Target, a YbaK/aminoacyl-tRNA synthetase-associated domain-containing protein from Vibrio: MKTNPIIQTRITQYLSEQQVPFHLLPHKTPAISIEDAARQRGISPSMMVKCILLKDMGGCYVLACVSGNDQTDPRKVRAVLSSRRITCASAQEVESVTGYSIGCVAPILLNTTIPIIFDKKIISLEHVTISSGSNMAGVELNLDDLLKLASPTISEISRQNPTQN

Starting design, a 79-residue minibinder: QAFRIPLSERDSRRVVEAVRSGRPDPPWTLARARLPDGTFRGLFDEDLQLVYVVVDGRAQVLPKRRLLALGPRALEILR

Folding the sequences together gives this model.
């Protein structure tokens, strides 16, 4: 039986080393979806940064990040990349390229230097959560700090949601 | 601290064209931003409360609240 319930990950260690303020948001059980993670963290999904690894026909990768309330629109991502067909990367590719498991991808400390795109709706937030790299916790930090660490390009890449226009 | 982030090339072109046209479609409105490195034309996005600024022919984005942290005259909405 472990005597230390506090979760330490590469991300939490990195944020501490960079002197970036953050809050660990532990889960009681392994998160199984974005909605489950939001519930366990006690936050709105709109504060969550959800990342998906995409691959173009030429084998180049991009990390597309949207609010947890939104879905990534592949058509908009193709337009940003100027006309390549794109697909979701396999679970094996996610692990090898990013160093994270599917469902636990964060937009920092990636195994491979790849372009990162944040949806413009994320920029309206003050605080966000990202994966800790573990399905047992999220990490809350200031958006400005995340932007400095991740160095993303900003674009409109989420599907239109007609309920709040 | 008025932290500005570059838009993708595609989104930058859309912003630049909308500013140049002088008649952007809602939710965009023409705006002027007064920043430490100069005064720039841009757009205000009413729905997302974001400001786009055009610098050297390319667009950058920041939230309205970060721009107004520089002072009440940092943002001028032109229509």
């Amino acid at each position: 039986m472990k005597t230390n319930p506090i979760i330490q990950t590469r991300i939490t260690q990195y944020l501490s080393e960079q002197q970036v303020p953050f809050h660990l948001l532990p889960h009681k059980t392994p998160a199984i979806s974005i909605e489950d993670a939001a519930r366990q963290r006690g936050i709105s999904p709109s504060m969550m940064v959800k990342c998906i690894l995409l691959k173009d026909m030429g084998g180049c990768y991009v990390l597309a990040c949207v609010s947890g309330n939104d879905q990534t629109d592949p058509r908009k991502v193709r337009a940003v990349l100027s006309s390549r067909r794109i697909t979701c990367a396999s679970a094996q590719e996610v692990e090898s390229v990013t160093g994270y498991s599917i469902g636990c991808v964060a937009p920092i400390l990636l195994n491979t230097t790849i372009p990162i795109i944040f949806d413009k709706k994320i920029i309206s937030l003050e605080h966000v959560t990202i994966s800790s790299g573990s399905n047992m916790a999220g990490v809350e930090l200031n958006l400005d700090d995340l932007l400095k660490l991740a160095s993303p390009t900003i674009s409109e890449i989420s599907r239109q949601n007609p309920t709040q226009n | 601290q008025a932290f500005r982030i570059p838009l993708s090339e595609r989104d930058s072109r859309r912003v630049v064209e909308a500013v140049r046209s002088g008649r952007p479609d809602p939710p965009w409105t023409l705006a002027r931003a007064r920043l430490p490195d100069g005064t720039f034309r841009g757009l205000f996005d009413e729905d997302l409360q974001l400001v786009y600024v055009v610098v050297d022919g390319r667009a950058q984005v920041l939230p309205k609240r970060r721009l107004l942290a520089l002072g009440p005259r940092a943002l001028e909405i032109l229509r």

The site on the target comprised a strand carrying Ile154 and Ser155, the adjoining Glu156, and nearby helices and loops. These offered nonpolar side chains (Ala79, Val80, Ile123, Leu147), basic ones (Lys120, Lys121, Lys148) and acidic ones (Glu126, Asp144). None of these binders was made or tested; all structures and outcomes were computed.

The starting design served as the current lead for the first candidate, L48T. In a binder loop, Leu48 lay against the target's Lys120 and Lys121 and hydrogen-bonded through its backbone to Ser124. The mutation was predicted to weaken binding. Thr48 kept the backbone bond but lost the lysine contacts, probably being too short to cover their hydrocarbon stems.

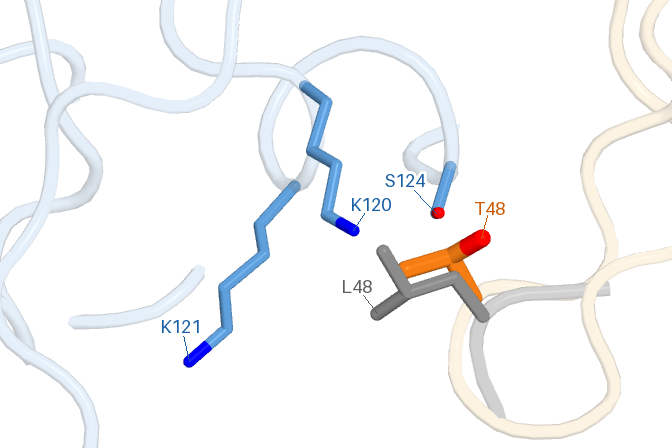
L48T beside target Lys120, Lys121 and Ser124, with the old side chain gray, the new one orange and target residues blue. Here and below, any dashes link polar atoms that lie close in one sampled model; the description keeps to bonds found in a majority of the models.

D11S changed an aspartate in the binder's first helix that touched and hydrogen-bonded to target Ser155 and also bonded to the Glu156 backbone, close to that residue's like charge. The modeled complex suggested that D11S greatly loosened binding versus the current lead. The candidate could not be placed reliably. Serine may have lacked the reach to replace the carboxylate's hydrogen bonds.

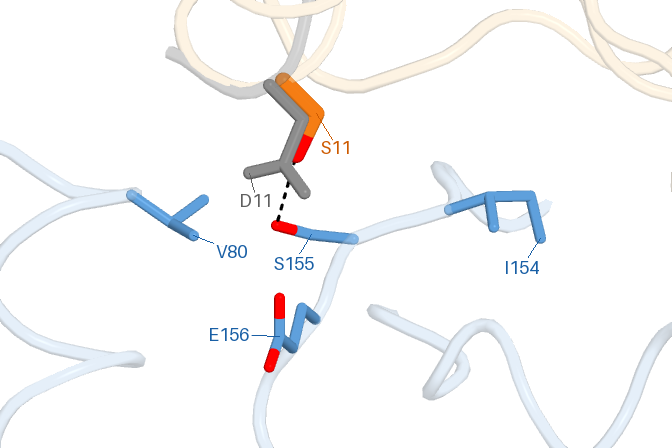
D11S with target Val80, Ile154, Ser155 and Glu156.

R66K, in the binder's second helix, replaced an arginine that formed a salt bridge with target Asp144. Put simply, the binder was expected to stick about as before. Lys66 kept the bridge, suggesting that either cation served, although binder Arg65 lost its own bridge to target Glu126. The mutation was not kept.

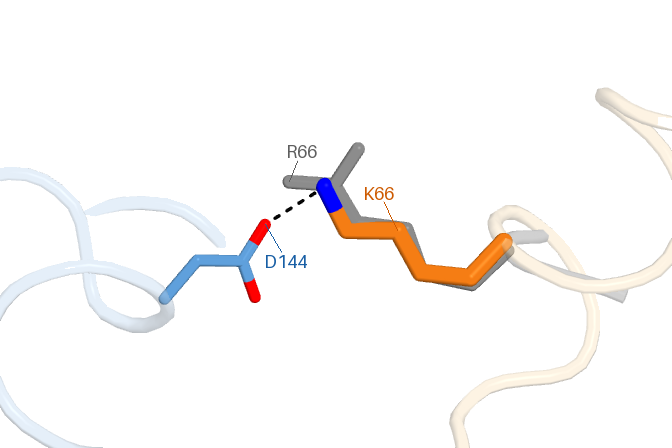
R66K with target Asp144.

R10Y put an aromatic ring in the binder's first helix, where Arg10 rested on target Ala79. Predicted binding was essentially unchanged, and the lead stood. Tyr10 reached Val80 as well as Ala79 on the target, but the wider contact brought no evident gain.

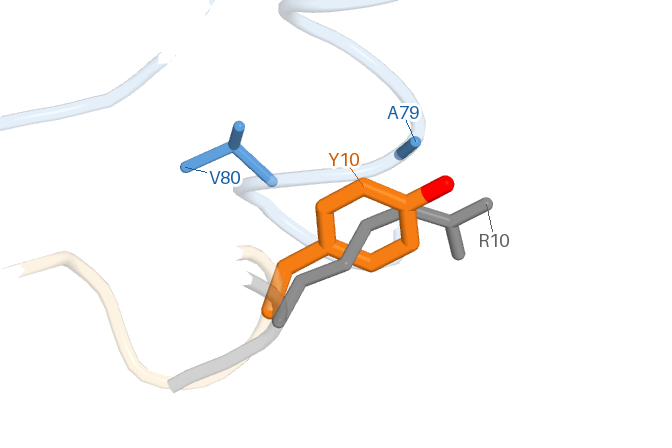
R10Y with target Ala79 and Val80.

F3Q altered the binder's N-terminal loop, where Phe3 leaned on target Leu147. The modeled complex suggested no real change in binding, so Phe3 stayed. Gln3 lay against target Lys148 instead, and binder Arg65 gained a hydrogen bond to the target's Ser124 backbone, possibly offsetting the lost nonpolar contact.

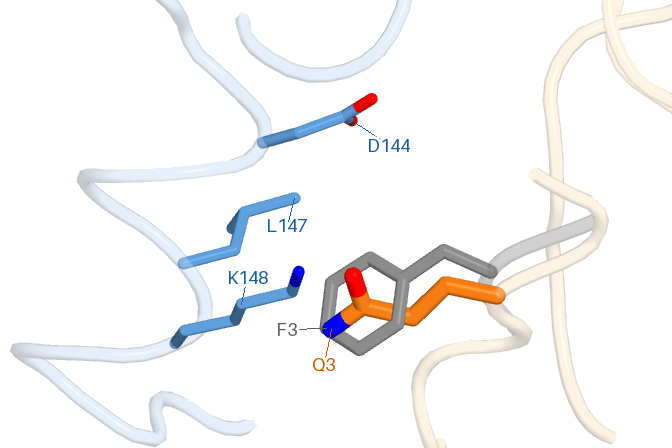
F3Q with target Asp144, Leu147 and Lys148.

The next candidate combined I5A and R34Y. The binder's loop residue Ile5 touched target Leu147 and Ile154, while Arg34, in its first strand, had no lasting target contact. Put simply, the pair was predicted to make the binder stick far more tightly, and this became the current lead. Ala5 touched only Ile154, Tyr34 made no lasting contact, and binder Tyr52 settled against target Lys120. A smaller side chain may have helped the loop sit, or the tyrosine may have supported the fold, but the contacts did not explain so large a gain and neither mutation was tried alone.

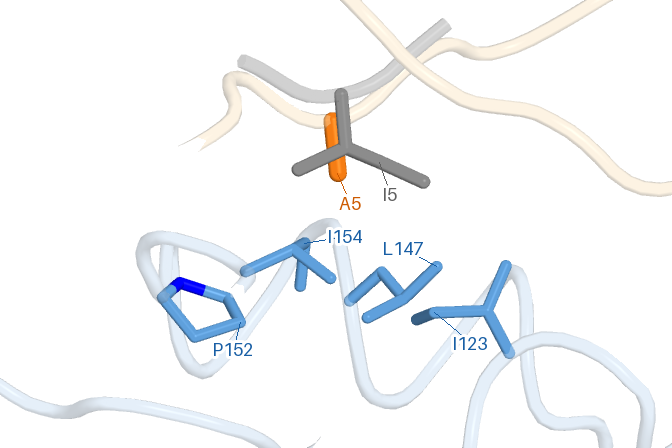
I5A with target Ile123, Leu147, Pro152 and Ile154.

R10K returned to binder Arg10, which in this lead touched target Ala79 and hydrogen-bonded to Ser155 and the Glu156 backbone. The mutation left computed binding about the same and was not adopted. Lys10 kept only the Ala79 contact, while binder Ser8 met target Val80. The arginine's hydrogen bonds therefore seemed dispensable.

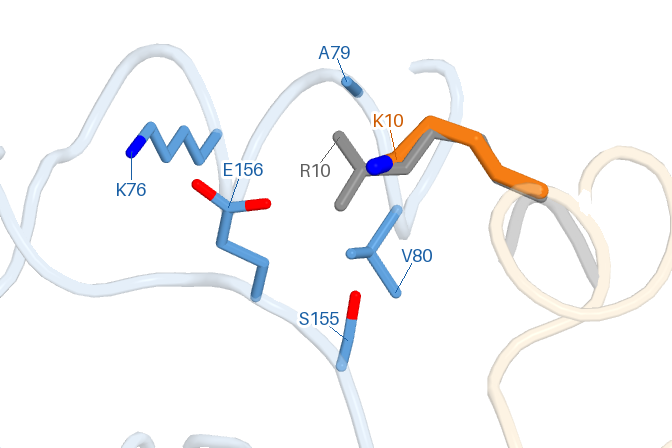
R10K with target Ala79, Val80, Ser155 and Glu156.

L48E and L50I came together. Binder Leu48 contacted target Lys120 and bonded through its backbone to Ser124, while Leu50, in the binder's third strand, sat against target Ile123 and Ser124. The modeled complex suggested looser binding than with the current lead. Glu48 touched only Lys121, and Ile50 kept the leucine's partners. Binder Asp45 gained a salt bridge to target Lys120, while binder Leu7 and Tyr52 left target Ile154 and Lys120, respectively. This candidate alone could not assign the loss to either mutation.

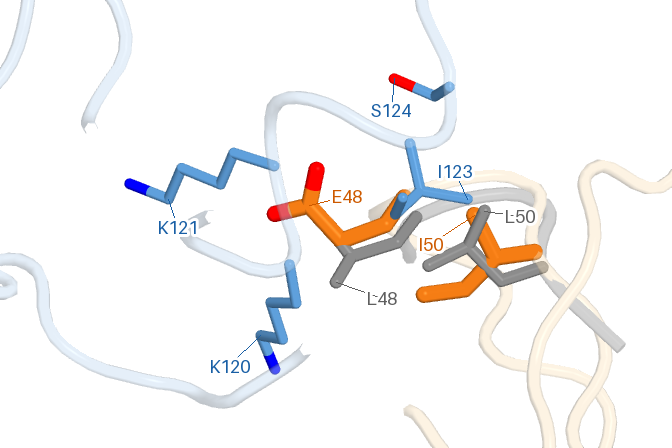
L48E and L50I with target Lys120, Lys121, Ile123 and Ser124.

R10A shortened the binder arginine that met target Ala79, Ser155 and Glu156. Put simply, the binder was expected to stick less tightly. Ala10 had no persistent contact, although binder Ser8 and Arg66 gained packing against target Val80 and Asp144, respectively. Since tyrosine and lysine had been tolerated, the position probably needed enough length to reach Ala79 more than it needed charge.

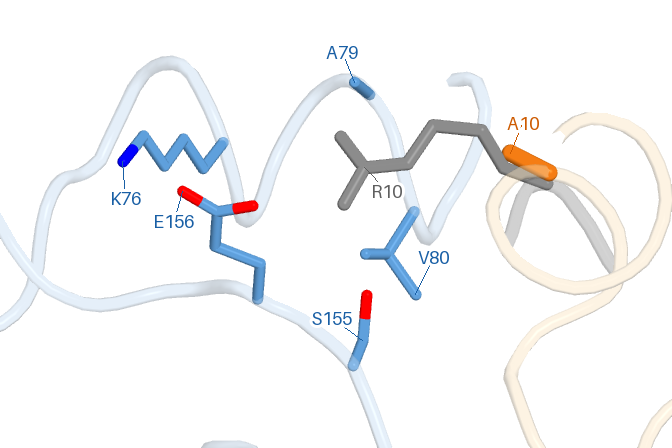
R10A with target Ala79, Val80, Ser155 and Glu156.

L50I was then made alone, at the binder strand position facing target Ile123 and Ser124. It strengthened predicted binding and joined I5A and R34Y in the current lead. Ile50 touched the same residues, binder Arg14 gained a salt bridge to target Glu156, and binder Leu7 and Tyr52 again lost their contacts. Beta-branched residues suit strands, so isoleucine may have steadied this one. The result also implicated L48E in the earlier pair's loss.

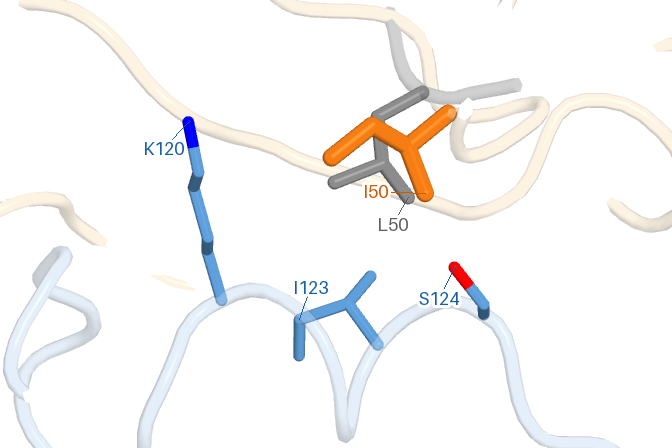
L50I with target Lys120, Ile123 and Ser124.

Another candidate paired L48E with L62A. Binder Leu48 now lay across target Lys120 and Lys121, and Leu62, in the binder's fourth strand, only grazed target Ile123. The modeled complex suggested much looser binding. Glu48 retained only Lys121, Ala62 had no stable contact, and the bridge from binder Arg14 to target Glu156 disappeared. Glutamate again seemed a poor substitute for nonpolar packing despite the nearby positive charges, though L62A may have contributed.

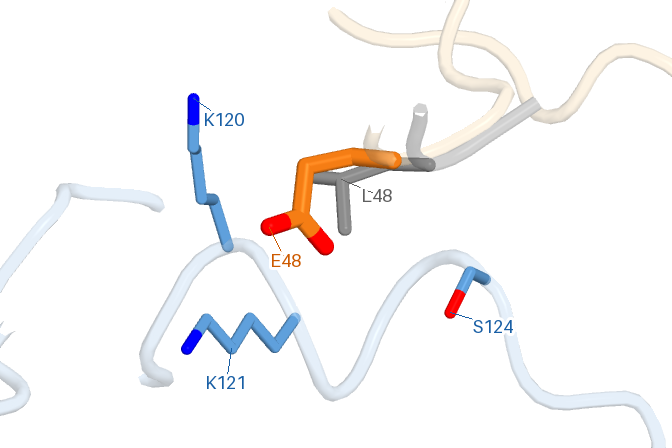
L48E with target Lys120, Lys121 and Ser124.

F3E introduced an acid where binder Phe3 now rested on target Leu147 and Lys148. Put simply, the binder was predicted to stick far less tightly. No dependable binding geometry emerged. Neutral glutamine had been tolerated, albeit in the starting design, so the charge was a plausible cause, perhaps through repulsion from target Asp144.

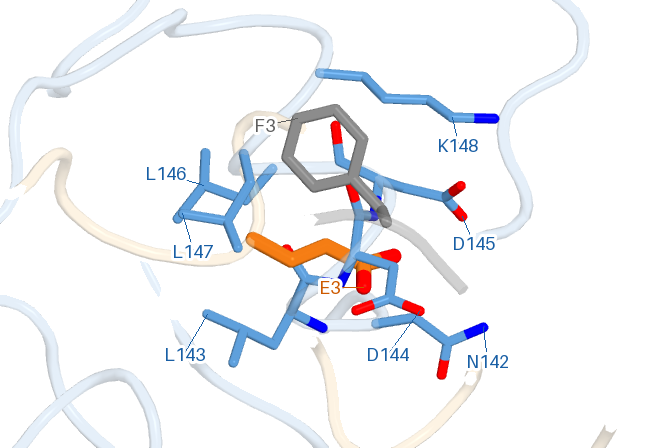
F3E laid onto the earlier design's pose, with target residues including Asp144, Leu147 and Lys148.

R66N replaced the binder arginine that both lay against target Asp144 and paired with its charge. Predicted binding remained about the same, and Arg66 was retained. Asn66 hydrogen-bonded to Asp144, binder Pro63 gained contact with target Ile123, and binder Ile50 lost target Ser124. A neutral polar partner for Asp144 apparently sufficed.

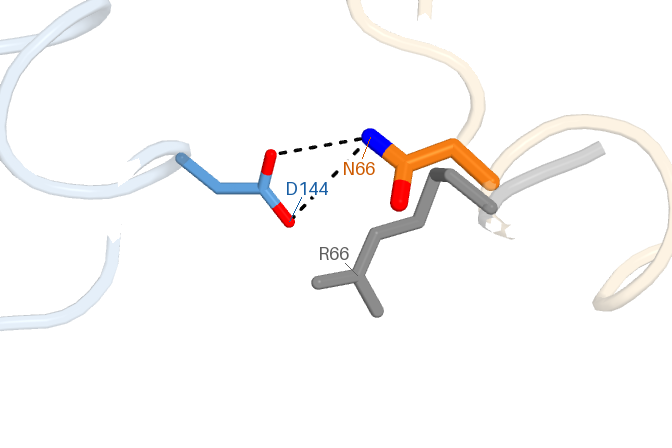
R66N with target Asp144.

R14Y changed the arginine in the binder's first helix that bridged to target Glu156. The modeled complex suggested that this loosened binding sharply versus the current lead. Tyr14 found no regular partner, although binder Leu7 and Pro63 picked up target Ile154 and Ile123, respectively. Loss of the charge pair was the likely reason.

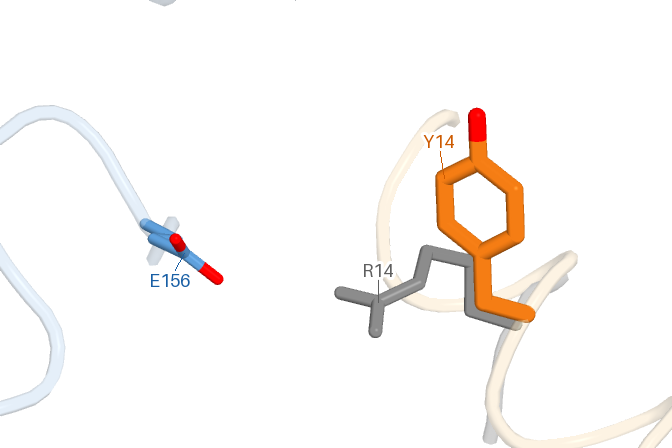
R14Y with target Glu156.

L48R substituted arginine for the binder leucine lying on target Lys120 and Lys121. Put simply, the binder was expected to stick much less tightly. Its position on the target became uncertain, plausibly because a positive charge beside the lysines added repulsion to the loss of leucine's packing.

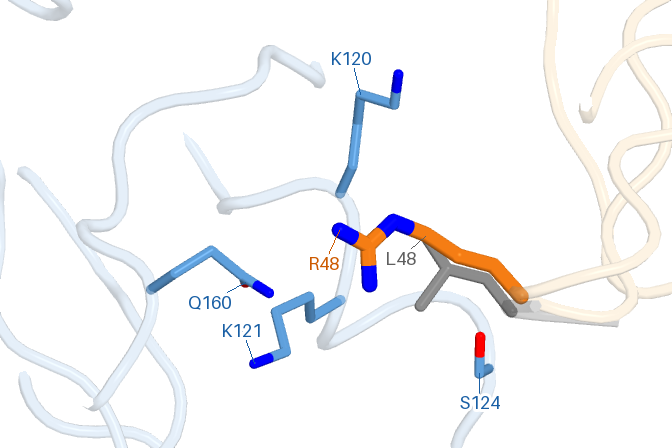
L48R with target Lys120, Lys121, Ser124 and Gln160.

D11H was combined with V61Y. Binder Asp11 hydrogen-bonded to target Ser155 and the Glu156 backbone, while Val61, in the binder's fourth strand, nestled against target Ile123 and Ile154. The pair was predicted to weaken binding greatly, and no trustworthy complex resulted. Histidine may have broken the aspartate's bonds, or tyrosine may have crowded the nonpolar patch; their effects were not separated.

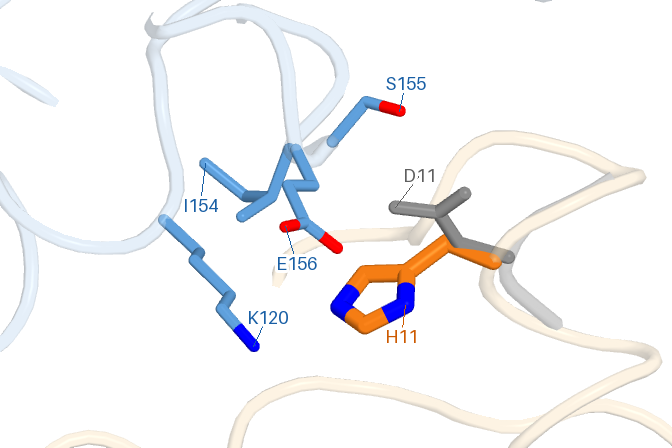
D11H with target Lys120, Ile154, Ser155 and Glu156.

The best design carried I5A, R34Y and L50I, with a confidently modeled interface and far better predicted binding than the start: QAFRAPLSERDSRRVVEAVRSGRPDPPWTLARAYLPDGTFRGLFDEDLQIVYVVVDGRAQVLPKRRLLALGPRALEILR

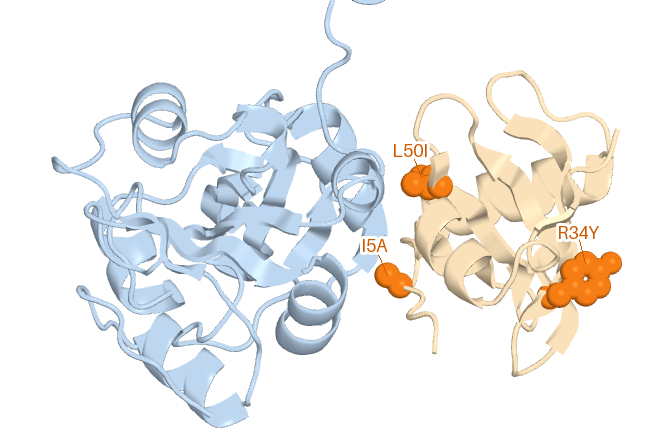
The whole final complex, with the target pale blue, the binder pale orange and the side chains changed by I5A, R34Y and L50I as orange spheres.

Overall, the predictions favored a binder whose Pro6 and Ser8 paired backbone to backbone with target Ile154, followed by an aspartate at 11 to bond with target Ser155 and the Glu156 backbone, and an arginine at 14 to meet the Glu156 charge. They also favored nonpolar binder side chains: leucine at 48 across target Lys120 and Lys121, isoleucine at 50 on Ile123 and Ser124, and the retained valine at 61 on Ile123 and Ile154. Binder Ala5 and Tyr34 were supported only as a pair.

Other binder positions appeared more permissive, with 10 needing a side chain long enough to reach target Ala79, and 66 accepting a basic or neutral hydrogen-bond donor for target Asp144. The predictions argued against threonine or either charge at 48, glutamate at 3, alanine at 10, serine at 11, tyrosine at 14, and D11H together with V61Y.